# Side-chain replacements in a minibinder against a PE domain-containing protein

The binder covered a helical surface of the PE domain-containing protein from Mycobacteroides immunogenum, where a strip of aromatic, aliphatic and methionine side chains lay between polar and charged residues. Every structure and outcome described here was computed, and none was measured.

Target sequence: MRTMPNPDAGRISVSLDSMQKVAQTWYNMATSMDGAASKAAALKDISRLEAGPFQYSHQAYINCATYWWTRMCEAHTEFDAIGDTLAAVAATYKREEDEGVHRFKNLY

Starting binder, 70 residues: MSKMKKYREVFEKYAPKVIGNAKALEELSEILAQGLFDYLFSDGDEEKDEKLFERYEKRVKAFIEKVKKQ

In the starting model, binder helix 1 ran along the target from Glu74 to Leu86, while helix 2 crossed target Met19, Trp26, Phe79 and Arg71. Each trial modified the parent sequence, the best design up to that point, and was compared with it.

## Trial 1: F11Y+E12R+F37W+Y39H

In binder helix 1, Phe11 rested on target Leu86 and Glu12 hydrogen-bonded to target Thr85. In helix 2, Phe37 met target Met29 and Phe79, and Tyr39 lay against target Arg71. Replacing all four ranked far worse. The variant could not be placed reliably on the target, so no single replacement could be blamed.

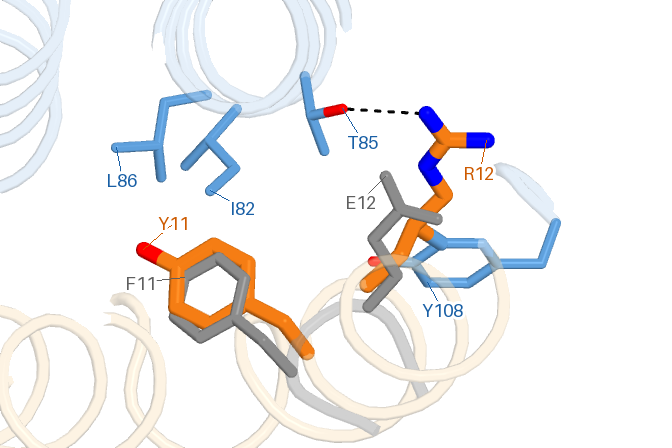
F11Y and E12R near target Ile82, Thr85 and Leu86, with old side chains in gray, new ones in orange and target residues in blue. The close-ups each come from a single predicted structure, whose polar contacts are dashed; the text follows the consensus of the predictions, so the two can differ.

## Trial 2: A22P

Binder Ala22, early in helix 2, only grazed target Ser15 and Ser18. With proline there, the ranking was essentially unchanged and the parent sequence was kept. Pro22 sat against target Ser15, and was probably tolerated because the first turn of a helix has little need for the backbone NH that proline lacks.

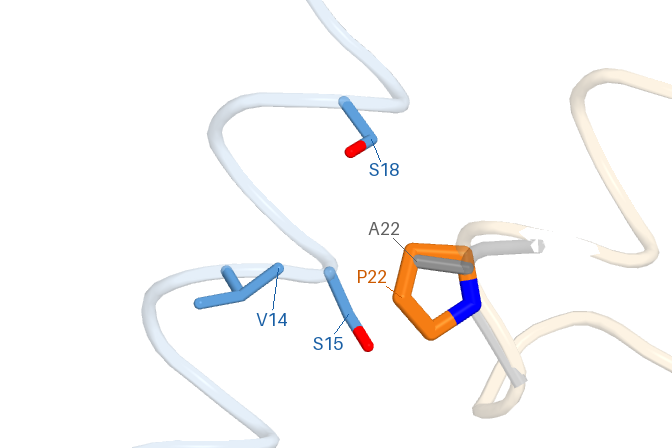
A22P beside target Val14, Ser15 and Ser18.

## Trial 3: S29K+A33I+F37M+D43E

Binder Ser29 hydrogen-bonded to target Trp26, which binder Ala33 also touched. Binder Phe37 met target Met29 and Phe79, and loop residue Asp43 brushed target Tyr67. The combination was predicted to weaken binding. No dependable model of the complex emerged, leaving crowding of target Trp26 by larger side chains as one possible cause.

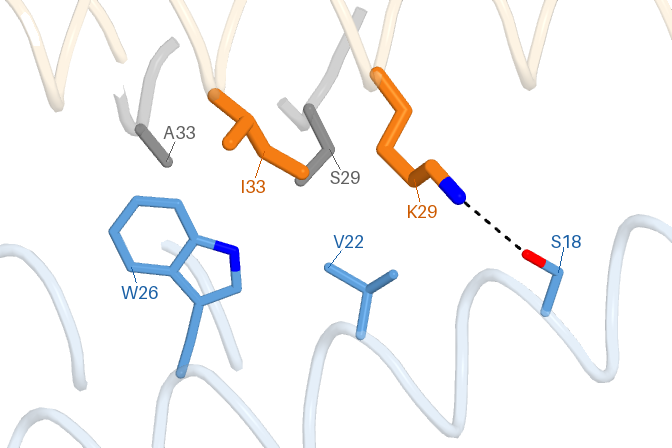
S29K and A33I with target Ser18, Val22 and Trp26.

## Trial 4: F37L

Binder Phe37, whose ring lay against target Met29 and Phe79, was changed alone to leucine. The variant ranked worse. Leu37 held no lasting contact with the target, suggesting that hydrophobicity was not enough and that the reach and broad face of the ring mattered.

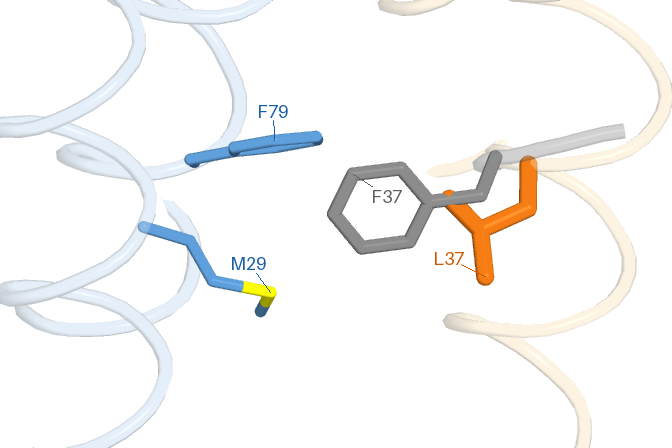
F37L with target Met29 and Phe79.

## Trial 5: R8Q+F37I+L40F+S42E

Binder Arg8 formed a salt bridge with target Glu78, and Phe37 met target Met29 and Phe79. Binder Leu40 touched target Met33 and Arg71, and Ser42 hydrogen-bonded to that arginine. These replacements brought a large predicted loss. The binding arrangement became uncertain. Removing the Phe37 ring had been costly alone and may have contributed, along with the lost charge at position 8.

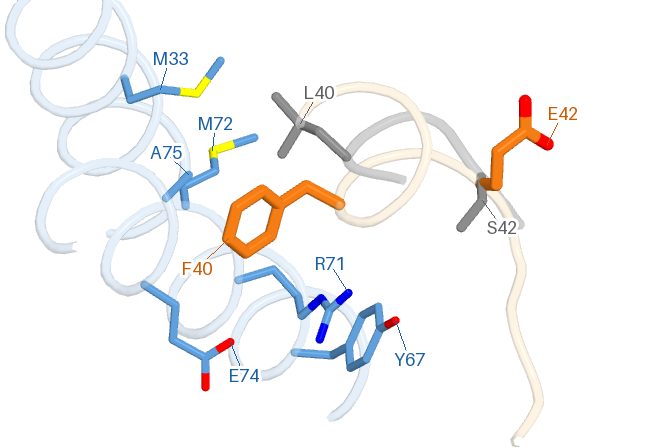
L40F and S42E near target Met33, Tyr67 and Arg71.

## Trial 6: S2N+M4F+E9L+A33S

Near the binder's N terminus, Ser2 touched target Glu74, and Met4 lay across target Glu74, Ala75 and Glu78. Binder Glu9 had no persistent partner, and Ala33 touched target Trp26. The set was predicted to strengthen binding and became the parent sequence.

Asn2 hydrogen-bonded to target Glu78 and the backbone of Glu74, while Phe4 kept the methionine's partners and also reached target Arg71. Leu9 remained off the interface, and Ser33 stayed against target Trp26. Around target Arg71, binder Leu40 exchanged packing for a backbone hydrogen bond, and binder Asp49 lost its salt bridge. The new amide and broader ring plausibly improved the fit, but no replacement was tested alone.

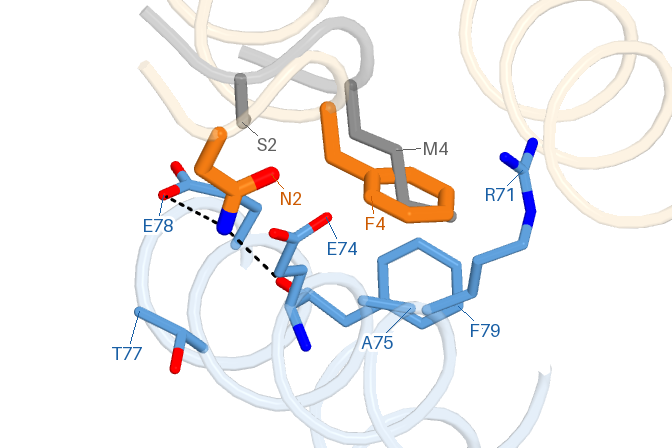
M4F and S2N with target Arg71, Glu74, Ala75 and Glu78.

## Trial 7: R8F

Besides pairing with target Glu78, binder Arg8 lay along target Ala81 and Ile82. Phenylalanine in its place ranked far worse. No reliable arrangement was found for the variant. A ring supplies nonpolar surface but cannot form a salt bridge, which probably left the glutamate poorly compensated.

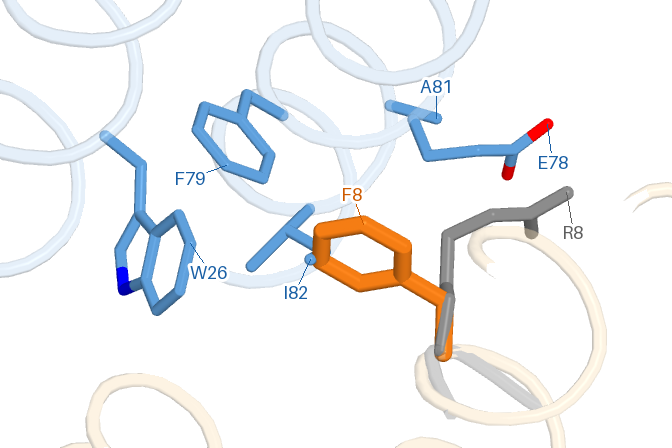
R8F, superimposed on the parent sequence's pose, with target Glu78, Ala81 and Ile82.

## Trial 8: E12K+L32F+S33V+Y39D

Binder Glu12 hydrogen-bonded to target Thr85, and Leu32 bridged target Trp26 and Ile82. Binder Ser33 touched the same tryptophan, and Tyr39 lay against target Arg71. Together the replacements were predicted to weaken binding greatly. The model was too uncertain to show why, although extra bulk beside target Trp26 was again a candidate.

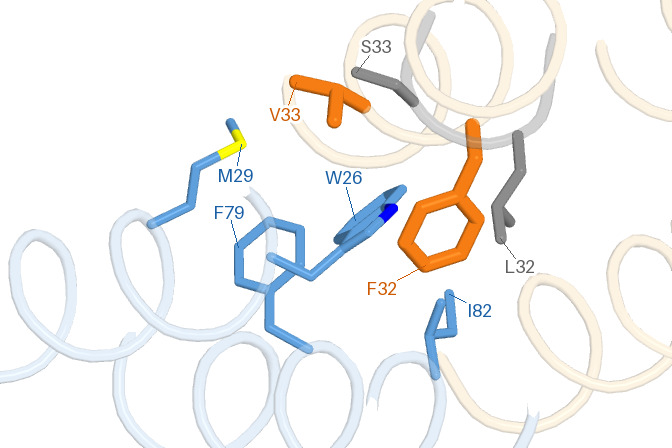
L32F and S33V among target Trp26, Met29, Phe79 and Ile82.

## Trial 9: N2S+F4M+K5E+L40A

Binder Asn2 and Phe4, which both engaged target Glu74 and Glu78, reverted to their starting identities. Also replaced were Lys5, against target Glu78, and Leu40, at target Met33 and Arg71. The result was a large predicted loss.

Met4 still covered target Glu74, Ala75 and Glu78, but Ser2, Glu5 and Ala40 made only glancing contact. Likely contributors, which could not be separated, were the reversions, a negative charge beside target Glu78, and an alanine too short to reach target Met33.

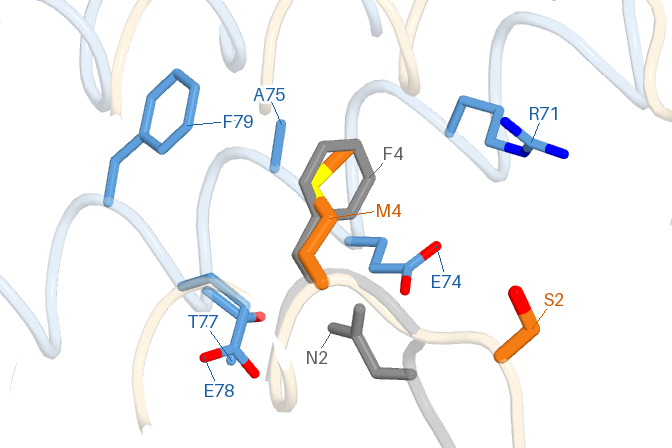
F4M and N2S near target Arg71, Glu74, Ala75 and Glu78.

## Trial 10: A22P

Proline was tried again at binder Ala22, which in the current parent sequence rested on target Ser15. Predicted binding held level, and the replacement was not adopted. Pro22 kept the same partner, apparently offering nothing beyond what alanine did.

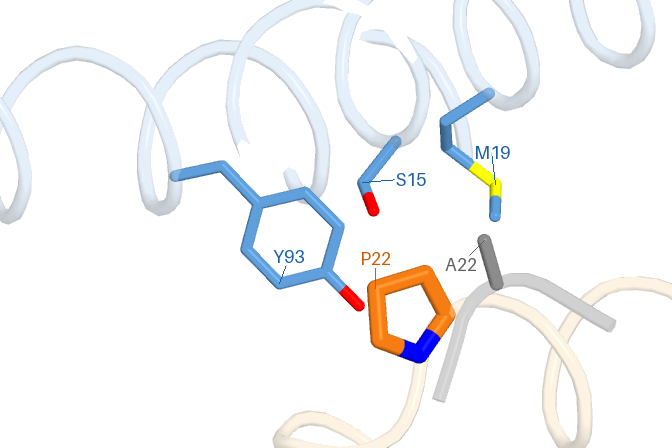
A22P with target Ser15, Met19 and Tyr93.

## Trial 11: N2K

Binder Asn2 hydrogen-bonded to target Glu78 and the backbone of Glu74. Lysine at this position ranked far worse. Lys2 found no stable contact despite the nearby acidic residues, and binder Met1 touched target Glu74 instead. The site seemed to suit a short polar side chain, such as asparagine or the original serine, better than a long cationic one.

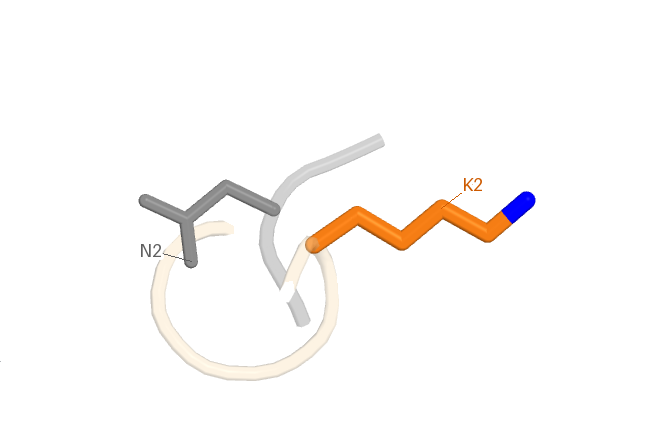
N2K, with the earlier binder superimposed on the variant's pose and no target residue near enough to draw.

## Trial 12: E12Q+I19V+F41W+G44E

Binder Glu12 hydrogen-bonded to target Thr85, Ile19 touched target Val89, Phe41 met target Trp68, and Gly44 skimmed target Tyr67. The variant ranked about the same and was not carried forward.

Gln12 touched target Thr85 without the hydrogen bond, Val19 reached target Val89 and Tyr93, Trp41 stayed on target Trp68, and Glu44 settled against target Tyr67. Binder Asn2 lost its bond to target Glu78. Either these positions were permissive or small gains and losses cancelled.

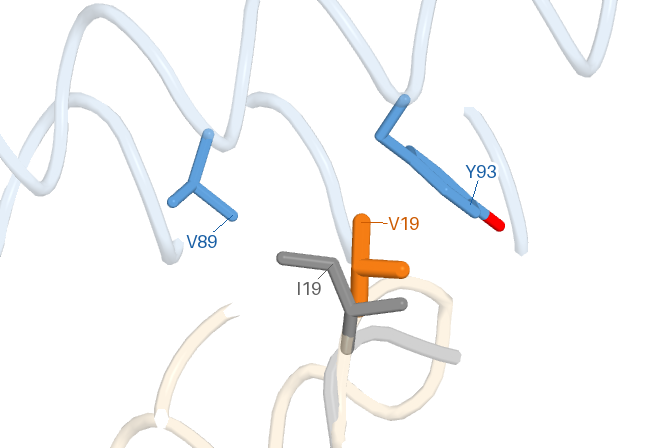
I19V beside target Val89 and Tyr93.

## Trial 13: S42G

Binder Ser42, in the loop after helix 2, hydrogen-bonded to target Arg71. Glycine gave neither a predicted gain nor a loss, so serine was retained. Gly42 lost the bond and only brushed target Tyr67, while binder Phe11 and Ile19 picked up target Ile82 and Tyr93, respectively. The loop hydrogen bond may have been worth little, or the added packing offset it.

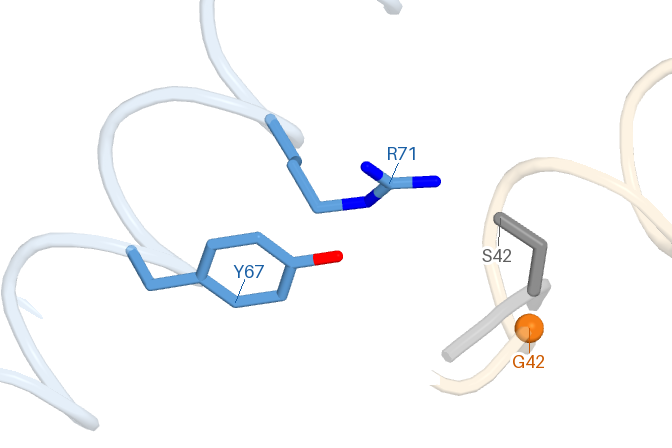
S42G with target Tyr67 and Arg71.

## Trial 14: A22K

Binder Ala22, against target Ser15, was lengthened to lysine. The ranking hardly moved, and the parent sequence stood. Lys22 reached target Met19 and Tyr93, while binder Asn2 and Glu12 lost packing against target Glu78 and Thr85, respectively. Together with the proline results, this suggested a tolerant position at the edge of the interface.

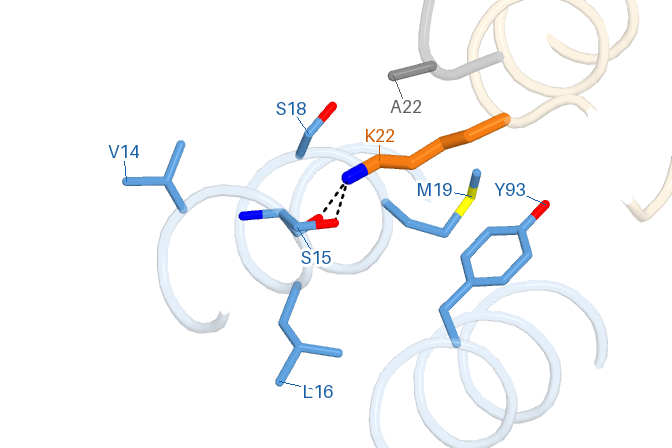
A22K near target Ser15, Met19 and Tyr93.

## Trial 15: K3F+F4K+L40K+D43P

Binder Lys3 and Asp43 made only light contact with target Glu74 and Tyr67, respectively. Binder Phe4 covered target Arg71, Glu74, Ala75 and Glu78, and Leu40 met target Met33 and Arg71. The replacements were predicted to weaken binding sharply.

The binder shifted on the target, Phe3, Lys4 and Pro43 had no lasting partners, and Asn2 lost its hydrogen bonds. Lys40 formed a salt bridge with target Glu78, but this apparently could not make up for the lost nonpolar packing at positions 4 and 40.

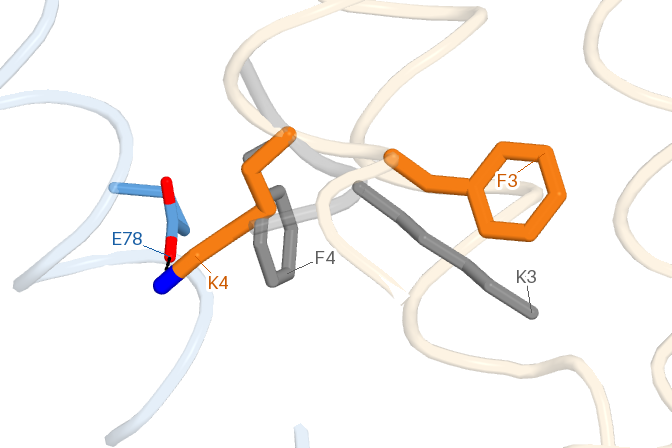
F4K and K3F with target Glu78, the earlier binder superimposed on the variant's pose.

## Trial 16: R8L

Binder Arg8, paired with target Glu78 and lying along Ala81 and Ile82, was changed to leucine. A large predicted loss followed, and the complex could not be modelled with confidence. Since aromatic and aliphatic replacements both fared poorly, the position probably depended on arginine's charged tip as well as its nonpolar stem.

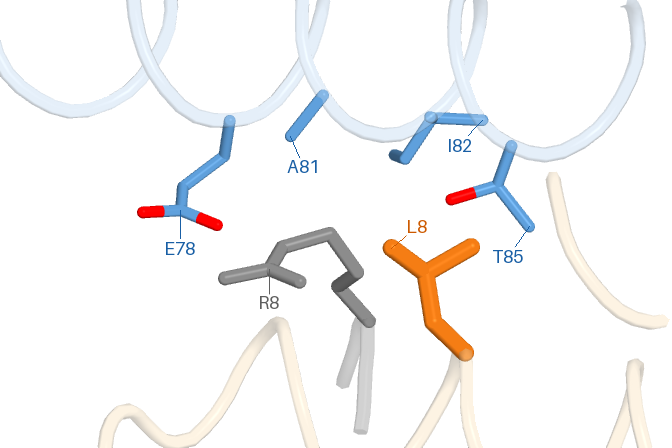
R8L with target Glu78, Ala81, Ile82 and Thr85.

## Trial 17: L32P

Binder Leu32, midway along helix 2, contacted target Trp26 and Ile82. The proline variant ranked worse. Pro32 kept the tryptophan but not the isoleucine, and binder Ser29 lost its hydrogen bond to target Trp26. Unlike at position 22, proline here would interrupt the helical hydrogen bonds, so local distortion probably added to the cost of a shorter side chain.

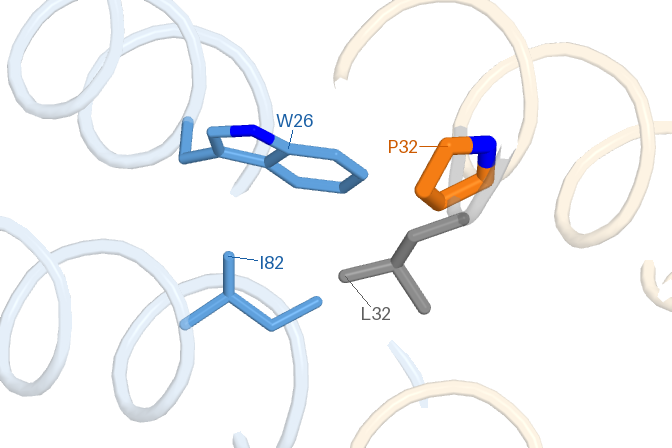
L32P beside target Trp26 and Ile82.

## Trial 18: E12H

Binder Glu12 lay against target Thr85 and hydrogen-bonded to it. Histidine left predicted binding about the same and was not adopted. His12 preserved both interactions, implying that a negative charge was unnecessary. Binder Asn2 lost its hydrogen bonds without an evident penalty, so those bonds alone were unlikely to explain trials 6 and 11.

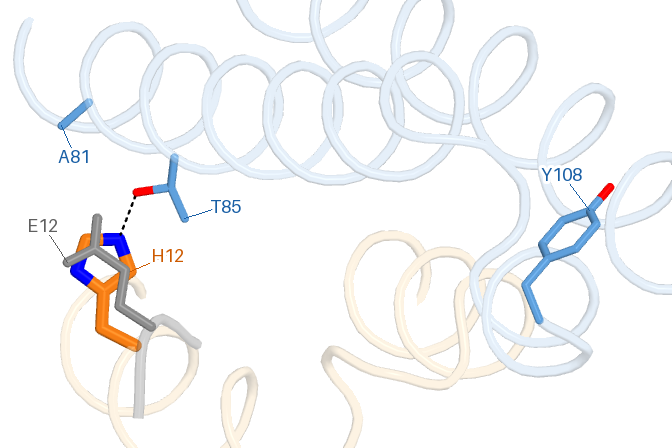
E12H near target Ala81, Thr85 and Tyr108.

## Trial 19: A15L

Binder Ala15, in helix 1, made no consistent contact with the target. Leucine produced a predicted gain and was carried forward.

Leu15 reached target Leu86. Nearby, binder Phe11 gained target Ile82, and binder Ile19 gained target Met19 and a backbone hydrogen bond to target Ser15, which binder Ala22 no longer touched. These neighbouring gains had also appeared in variants that ranked no better, so the likeliest cause was leucine filling a nonpolar gap that alanine had left open.

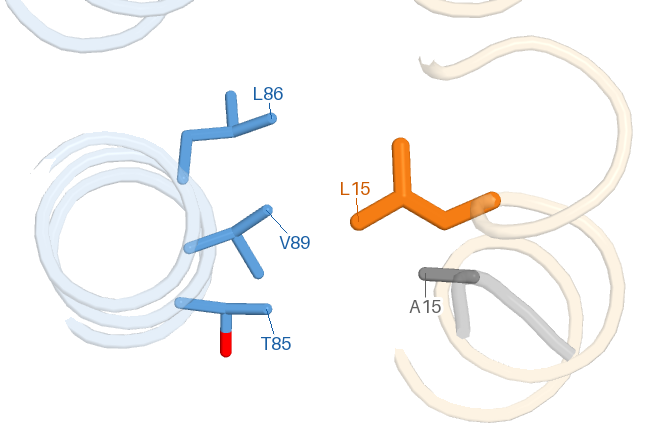
A15L with target Thr85, Leu86 and Val89.

## The resulting design

The best design carried S2N+M4F+E9L+A33S from trial 6 and A15L from trial 19. It ranked far better than the starting binder, and its interface was predicted with confidence.

Final sequence: MNKFKKYRLVFEKYLPKVIGNAKALEELSEILSQGLFDYLFSDGDEEKDEKLFERYEKRVKAFIEKVKKQ

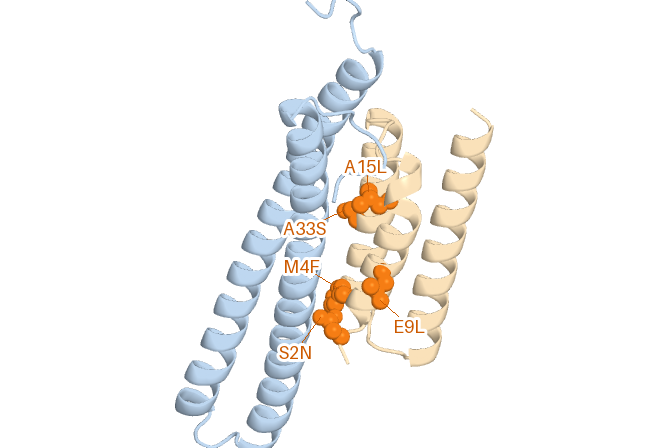
The whole final complex, with the target in pale blue, the binder in pale orange and side chains that differ from the start as orange spheres.

## What the predictions favored against this target

The predictions favored continuous nonpolar coverage of the target's hydrophobic strip. Binder Phe11 and Leu15 covered target Leu86, Ile19 and Leu25 covered target Met19, and Leu32, Leu36 and Phe37 spanned target Trp26, Met29, Phe79 and Ile82. Single replacements supported leucine over alanine at binder position 15, phenylalanine over leucine at 37, and leucine over proline at 32.

At the charged patch, the clearest preference was for binder Arg8 opposite target Glu78, with a short polar residue at position 2. Binder Phe4, Tyr39 and Leu40 around target Arg71, and small residues at 29 and 33 beside target Trp26, also appeared suitable, although that evidence came only from combined replacements. Binder positions 12, 22 and 42 tolerated the single replacements tried.

The predictions argued against nonpolar residues at binder position 8, lysine at 2 and proline in the middle of helix 2. Less certainly, they disfavored added bulk beside target Trp26 and charged residues at binder positions 4 and 40.